Substitutions in an antibody Fv directed at a THAP-type domain

The target is a THAP-type domain-containing protein from Mytilus galloprovincialis.

Target sequence: MPKTCCAVGCQNHNMMLKSLSFHKFPKDQERFNLWLTALKRDRPDGTPWIPTKNSVVCNAHFISGKPSSDQTHPDYVPTLFNYNTNVSSKKQQQQKTSEAC

Starting heavy (HC) and light (LC) chains, each numbered sequentially: VH: QVQLVQSGAEVKKPGSSVKVSCKASGGNVDNLIISWVRQAPGQGLEWMGWILFVYSYTNYAQKFQGRVIITADESSNTAYMELNSLKSEDTAVYYCAKIGTDIDPDTGFMTPGAMDIWGQGTMVTVSS VL: DIVLTQTPLSLPVSLGDQASISCRSSQSLVDSKGINFFHWYLQKPGQSPKLLIYKASERYSGVPDRFSGSGSGTDFTLKISRVEAEDLGVYFCSQSINIDAITFGAGTKLELK

Predicted starting complex, target first:
């Protein structure tokens, strides 16, 4: 089975594009919780889920294109997600980031 | 078929701690999640928390947050539940149970479900 | 936390009776795909709880077909078409839609009249 990115709305997998990189969840318990919280925030379907040992997040969800183990680095946690919401014009929405995932 | 075998009964004094073990054997133990549930005499079931072995990722019931520590040894497929600052109301049978999971073959997501296999229970008695 | 309310709390029966146990949830337990994260357990006297029905209606391995589960969302029912002696014990409902706070109903004791 190909490794498919866990992020909601992302269909990138390791057999699709050679330029993509795929990163397993960190083993550190606190950082794992932060990643899980970030990814669950984007799930509208109500289904409970957790990652397996083989679950991955692709590079498109990181500002630098890869995670960082430095707690002060913005890529300590994935942050770039495609929000599929009906955002009204009342809230000025910044230009969306890449839709690669 | 997975089997869960727990450590034996314990008698403890108030203020002490107890650590109960739960060893999973047989069957498929990939992506193992062990939940802990207790039952005071004549009472219902009370969920305490669970651990996903591969990440040592725990969720604790709010009631037990700060008093319970759930750990796992992935090499031996053994979970441990430690309850600190014991009181007489902690007298109960403590069960471990495996959480059954479904894995979506298209996305690889794992969805936790029911507690499908239960250990035999461990009686912990707290008396002065 | 999601509160599960079982009725009745005690159900006296004669062997061979039909039995029906209800569980109502304070919040919906069904996801957008129609899957109910709702389960029934049986604890026979002196034993550990055992899984009986998962996902509201699916019988676990080895569970006789006289057991059936139904319902969706907030209202769930367990039925036993013909009670046998081995069915006596306490029935618990449970939800797993919120894996951060799994909860149980208070239990329904199925016992002989």
């Amino acid at each position: 089975m190909p490794k498919t990115c866990c992020a909601v709305g992302c269909q990138n997998h390791n057999m699709m594009l050679k330029s993509l990189s795929f990163h397993k969840f960190p083993k550190d318990q606190e950082r794992f919780n932060l990643w899980l919280t970030a990814l669950k925030r984007d799930r509208p379907d109500g289904t409970p889920w957790i990652p397996t040992k083989n679950s991955v997040v692709c590079n498109a969800h990181f500002i630098s294109g890869k995670p960082s183990s430095d707690q002060t680095h913005p890529d300590y946690v994935p942050t770039l997600f495609n929000y599929n919401t009906n955002v009204s014009s009342k809230k000025q929405q910044q230009q969306k980031t890449s839709e690669a995932c | 078929q997975v089997q869960l075998v727990q450590s034996g009964a314990e008698v403890k004094k108030p203020g002490s701690s107890v650590k109960v073990s739960c060893k999973a054997s047989g069957g498929n133990v990939d992506n193992l999640i062990i939940s802990w549930v207790r039952q005071a005499p004549g009472q219902g079931l009370e969920w305490m928390g669970w651990i996903l072995f591969v990440y040592s990722y725990t969720n604790y019931a709010q009631k037990f947050q700060g008093r319970v520590i759930i750990t796992a040894d992935e090499s031996s497929n053994t979970a441990y539940m430690e309850l600190n600052s014991l009181k007489s109301e902690d007298t109960a049978v403590y069960y471990c149970a495996k959480i059954g999971t479904d894995i979506d073959p298209d996305t690889g997501f794992m969805t936790p479900g029911a507690m499908d296999i239960w250990g035999q229970g461990t009686m912990v008695t707290v008396s002065s | 936390d999601i509160v599960l309310t079982q009725t009745p709390l005690s159900l006296p029966v004669s062997l061979g009776d039909q039995a029906s146990i209800s569980c109502r949830s304070s919040q919906s337990l069904v996801d957008s795909k129609g899957i109910n994260f709702f389960h029934w357990y049986l604890q026979k006297p002196g034993q550990s709880p055992k899984l009986l029905i998962y996902k509201a209606s699916e019988r676990y391995s080895g569970v006789p077909d006289r057991f059936s589960g139904s319902g969706s969302g907030t209202d769930f029912t367990l039925k036993i078409s013909r009670v046998e002696a081995e069915d006596l014990g306490v029935y618990f409902c449970s939800q797993s839609i919120n894996i951060d706070a799994i909860t149980f109903g208070a239990g329904t004791k199925l016992e002989l009249k």

All structures and binding effects described here are computed, and none is measured.

The first mutant combines HC p.Phe109Leu with LC p.Ser32Gly and p.Phe37Tyr. Initially, HC Phe109 touches target Cys6 and Arg43, LC Ser32 shares a backbone hydrogen bond with target Asp45, and LC Phe37 rests on target Pro48. Under these substitutions, predicted affinity goes up, and the mutant becomes the parent sequence. HC Leu109 meets target Cys6, Trp49 and Pro51, while the backbone bond and the ring contact with Pro48 persist. Leucine may fit this nonpolar patch better, although its effect is not isolated.

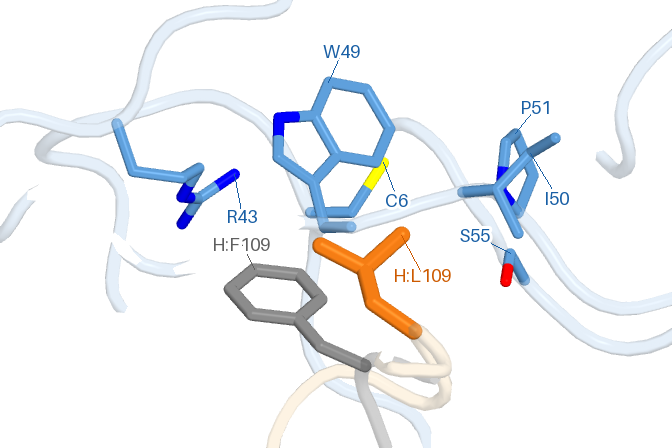
HC p.Phe109Leu near target Cys6, Arg43, Trp49 and Pro51, with the old side chain gray, the new one orange and target residues blue. Only one of the repeated predictions is pictured each time, with dashes for its possible hydrogen bonds; the text counts only contacts that most of the models share.

The second mutant carries HC p.Tyr57Pro, p.Leu109Tyr and p.Thr111Gly. Tyr57 contacts target Phe32, Asn33, Leu36 and Arg41, Leu109 occupies its nonpolar patch, and Thr111 hydrogen-bonds to the target Pro48 backbone. Versus the parent sequence, it is predicted to bind far worse. No reliable pose emerges, but proline and glycine plausibly remove useful side chains and disturb two loops.

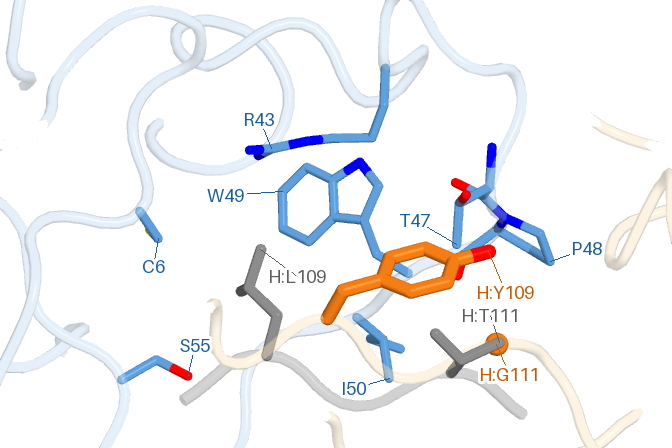
HC p.Leu109Tyr and p.Thr111Gly, overlaid on the parent pose near target Cys6, Pro48 and Trp49.

The third mutant carries HC p.Asn31Asp and p.Met110Gln. Both original residues touch target Thr52; Asn31 also bonds to the target backbone at Lys53, and Met110 at Ile50. Modelling suggests better binding, and both substitutions are kept. These contacts survive, Asp31 now lies against target Lys53, and Gln110 adds a hydrogen bond to the target Pro51 backbone. Charge attraction, the added bond or both could account for the gain.

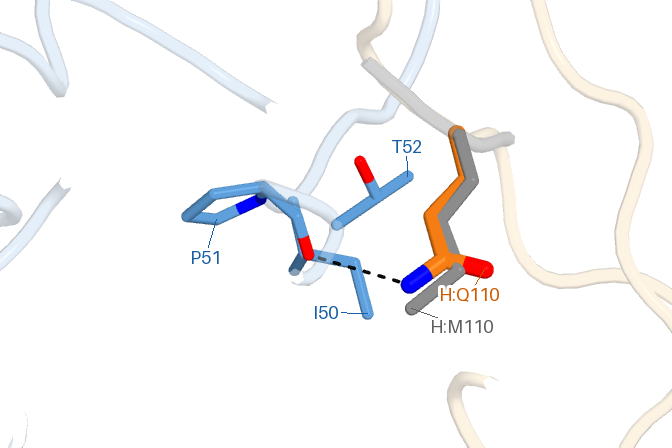
HC p.Met110Gln beside target Ile50, Pro51 and Thr52.

The fourth mutant carries HC p.Asp106Arg and p.Gly108Glu. Asp106 grazes target Thr4, and the Gly108 backbone bonds to target Ser55. Predicted affinity after these substitutions is about unchanged, so the parent sequence stands. Arg106 bonds through its backbone to target Thr4, and Glu108 additionally reaches target Thr52 and Asn54. The extra contacts bring no evident benefit.

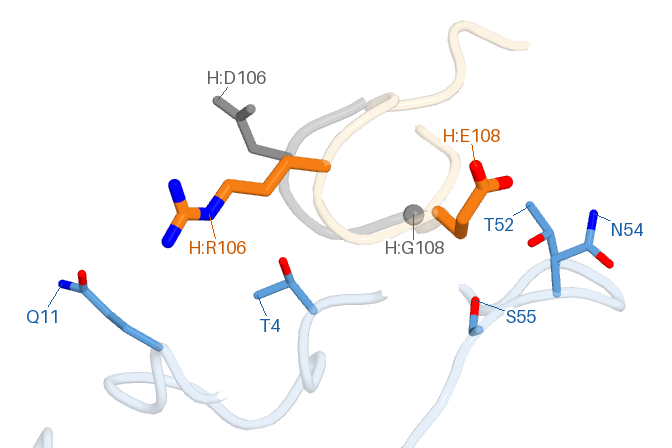
HC p.Asp106Arg and p.Gly108Glu with target Thr4, Thr52, Asn54 and Ser55.

The fifth mutant joins HC p.Gly108Glu to LC p.Ile97Met and p.Asp100Glu. HC Gly108 bonds to target Ser55, LC Ile97 skims target Gly46 and Pro48, and LC Asp100 just reaches target Lys40. The prediction marks it as probably a better binder, and it becomes the parent sequence. HC Glu108 again adds target Thr52 and Asn54, LC Met97 settles on target Pro48, and LC Glu100 has no stable partner. The retained HC Asp106 now pairs backbones with target Thr4. Given the fourth mutant's neutral result, the gain may reflect the LC changes or Glu108 acting alongside Asp106.

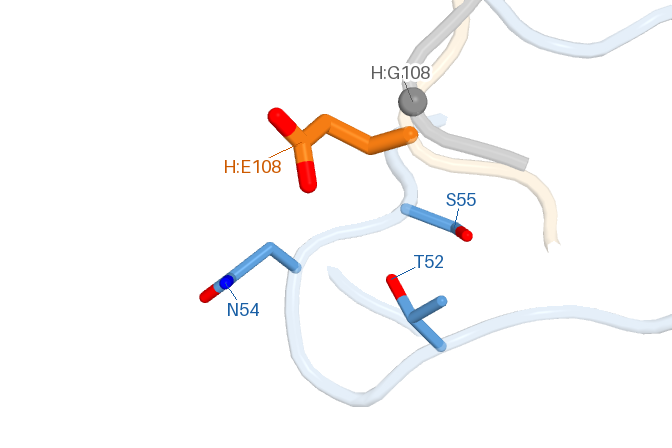
HC p.Gly108Glu beside target Thr52, Asn54 and Ser55.

The sixth mutant carries HC p.Ile33Val, p.Asp106Arg and p.Ala114Gly. Ile33 grazes target Ile50, Asp106 bonds to target Thr4, and Ala114 makes no lasting contact. Under these substitutions, computed affinity goes down. Arg106 keeps the backbone pairing but loses a second bond to Thr4, and HC Thr111 releases target Thr47 and Pro48, suggesting a shift in the third HC loop.

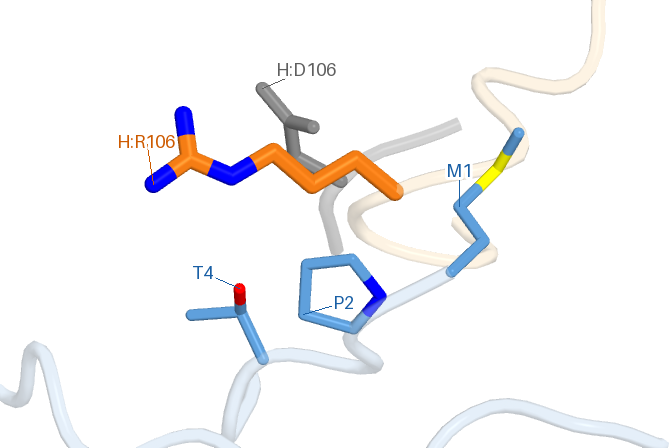
HC p.Asp106Arg near target Met1, Pro2 and Thr4.

The seventh mutant combines HC p.Leu52Phe and p.Asp104Asn with LC p.Asp31Ser. HC Leu52 brushes target Ile50 and Pro51, HC Asp104 has no consistent partner, and LC Asp31 hydrogen-bonds to target Thr47. Versus the parent sequence, it is expected to bind worse. HC Phe52 lies against target Ile50 and Thr52, but the shorter LC Ser31 loses the Thr47 bond, which may outweigh the added packing.

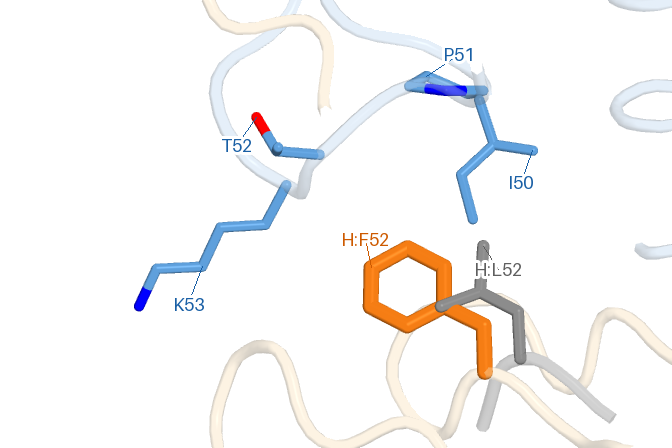
HC p.Leu52Phe beside target Ile50, Pro51 and Thr52.

The eighth mutant combines HC p.Asp31Tyr with LC p.Gly32Ser and p.Lys33Arg. HC Asp31 contacts target Thr52 and Lys53, while LC Gly32 and Lys33 hold target Asp45 by a backbone bond and a salt bridge, respectively. Modelling suggests much poorer binding. Without a dependable pose the cause is unclear, although all three replacements are larger and could crowd the interface.

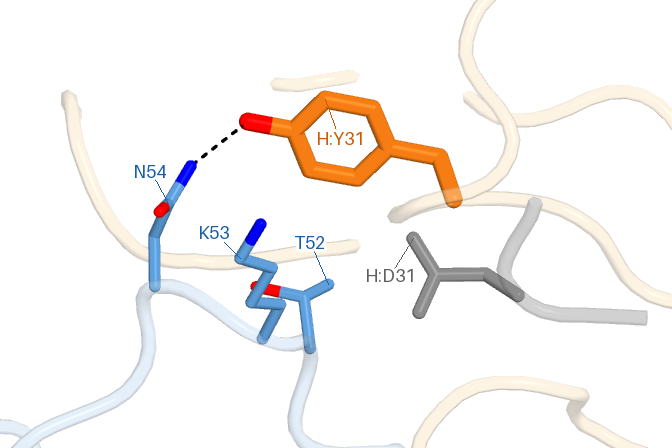
HC p.Asp31Tyr near target Thr52, Lys53 and Asn54.

The ninth mutant carries HC p.Ile33Thr, p.Ser56Tyr and p.Thr111Gly. Ile33 grazes target Ile50, Ser56 bonds to target Gln29, and Thr111 engages target Thr47 and Pro48. Predicted affinity afterwards is greatly reduced. Thr33 has no stable contact, Tyr56 and Gly111 lose their predecessors' hydrogen bonds, and HC Gln110 loses its bond to target Pro51. A new salt bridge from LC Glu100 to target Lys40 apparently cannot compensate.

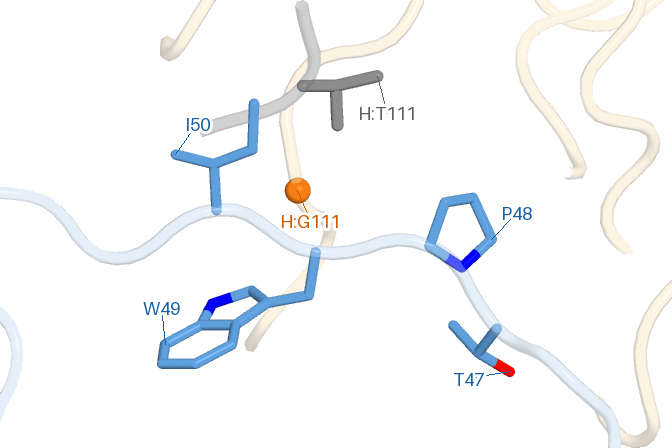
HC p.Thr111Gly alongside target Thr47, Pro48, Trp49 and Ile50.

The tenth mutant carries HC p.Asp30Asn, p.Leu109Phe and p.Gln110Phe. Asp30 forms a salt bridge with target Lys53, Leu109 touches target Cys6 and Trp49, and Gln110 bonds to target Ile50 and Pro51. The prediction marks it as probably a far worse binder. Both phenylalanines lie against the target, but the salt bridge and the Pro51 hydrogen bond disappear. Nonpolar bulk seems a poor replacement for these polar links.

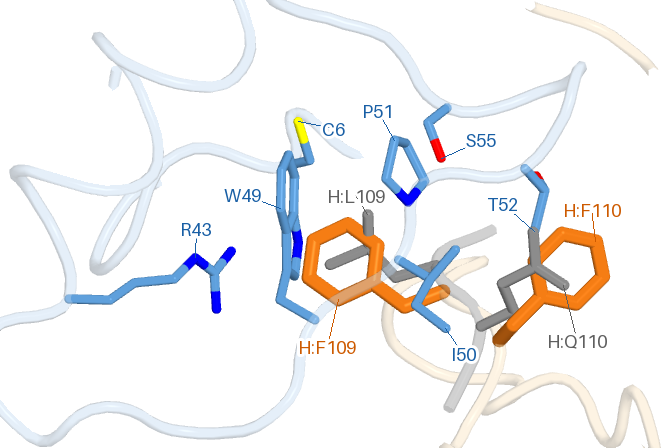
HC p.Leu109Phe and p.Gln110Phe with target Cys6, Arg43 and Trp49 to Thr52.

The eleventh mutant carries HC p.Asp30Ser, p.Tyr57Arg and p.Pro112Glu. Asp30 pairs with target Lys53, Tyr57 covers Phe32 and Leu36 on the target helix, and Pro112 rests on target Ile50. Under these substitutions, predicted affinity falls sharply. The pose is uncertain, but losing a salt bridge and placing two charges at nonpolar surfaces are plausible causes.

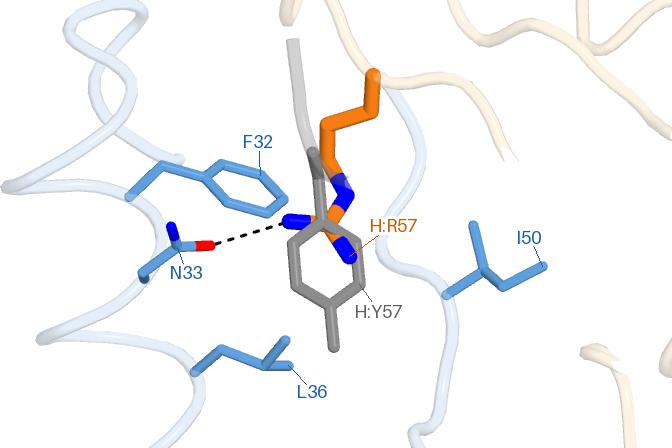
HC p.Tyr57Arg near target Phe32, Asn33 and Leu36.

The twelfth mutant combines HC p.Val54Thr and p.Tyr55Ala with LC p.Asp31Ser. HC Val54 skims target Lys27 and Lys53, HC Tyr55 nestles among target Phe25, Pro26, Lys27, Phe32, Thr52 and Lys53, and LC Asp31 bonds to target Thr47. Versus the parent sequence, it is predicted to bind much worse. HC Ala55 reaches only target Lys27 and Phe32, and the tyrosine's hydrogen bond to the Thr52 backbone is gone, as is the Thr47 bond. Emptying this aromatic site probably contributes.

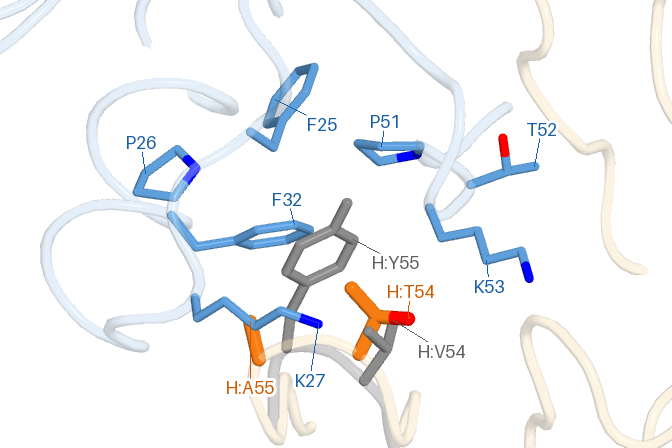
HC p.Val54Thr and p.Tyr55Ala among target Phe25, Lys27, Phe32 and Lys53.

The thirteenth mutant combines HC p.Trp50Leu and p.Pro112Thr with LC p.Ser96Gly. Both original HC residues press on target Ile50, and LC Ser96 grazes target Pro48. Modelling suggests far poorer binding. No trustworthy pose is obtained, so loss of the ring surfaces around Ile50 remains a conjecture.

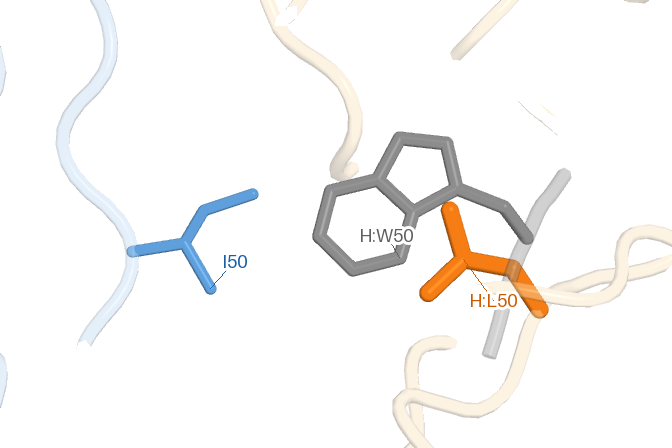
HC p.Trp50Leu beside target Ile50.

The fourteenth mutant carries HC p.Leu52Met, p.Ile103Thr and p.Thr107Leu. Leu52 brushes target Ile50 and Pro51, Ile103 rests on target Thr52, and Thr107 lightly touches target Thr4, Cys6, Arg43 and Ser55. Computed affinity afterwards is strongly reduced. Met52 meets target Ile50, but Thr103 and Leu107 make no lasting contact. HC Asp31 and Asp106 also lose bonds to the target backbone, so the effect may spread beyond the substituted sites.

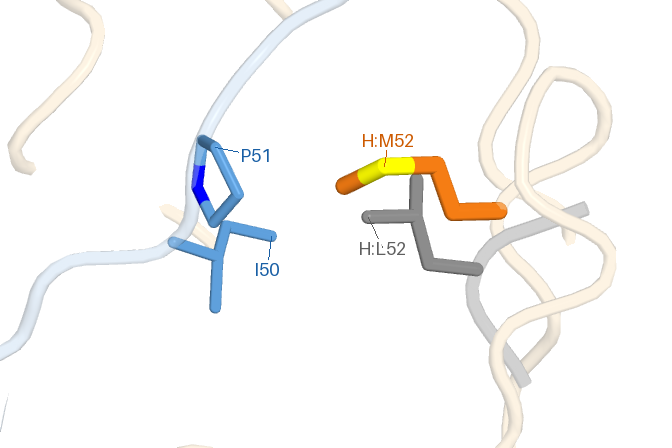
HC p.Leu52Met near target Ile50 and Pro51.

The fifth mutant remains the best design, with far better predicted binding than the start and an interface modelled with moderate confidence. It carries HC p.Asn31Asp, p.Gly108Glu, p.Phe109Leu and p.Met110Gln, and LC p.Ser32Gly, p.Phe37Tyr, p.Ile97Met and p.Asp100Glu.

Final sequence: VH: QVQLVQSGAEVKKPGSSVKVSCKASGGNVDDLIISWVRQAPGQGLEWMGWILFVYSYTNYAQKFQGRVIITADESSNTAYMELNSLKSEDTAVYYCAKIGTDIDPDTELQTPGAMDIWGQGTMVTVSS VL: DIVLTQTPLSLPVSLGDQASISCRSSQSLVDGKGINYFHWYLQKPGQSPKLLIYKASERYSGVPDRFSGSGSGTDFTLKISRVEAEDLGVYFCSQSMNIEAITFGAGTKLELK

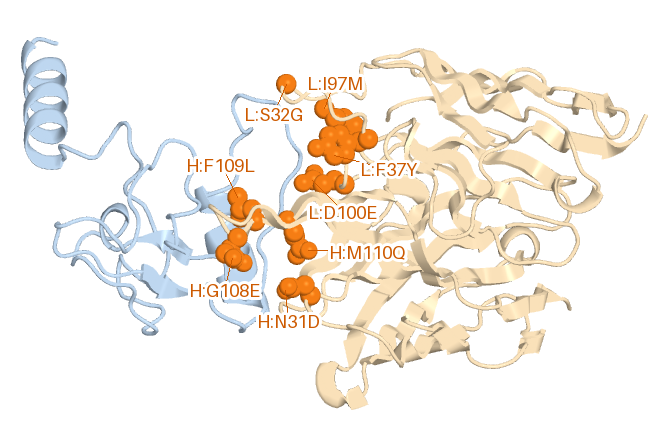
The final complex, with the target pale blue, the binder pale orange and substituted side chains as orange spheres.

Because substitutions come in groups, preferences at single positions are inferences. The predictions favor nonpolar cover along the target loop, with HC Trp50 and Pro112 on Ile50, HC Leu109 at Trp49 and Cys6, and LC Tyr37 and Met97 on Pro48. They also favor aromatic HC Tyr55 and Tyr57 around target Phe32, acidic HC Asp30 and Asp31 near target Lys53, and LC Gly32 and Lys33 at target Asp45. Polar HC Gln110, HC Thr111 and LC Asp31 supply hydrogen bonds, as do the backbones of HC Asp106 and Glu108. The predictions disfavor shrinking the HC Trp50, Tyr55 and Tyr57 rings, glycine at HC position 111, charges against nonpolar patches, and bulk gained at the expense of polar bonds.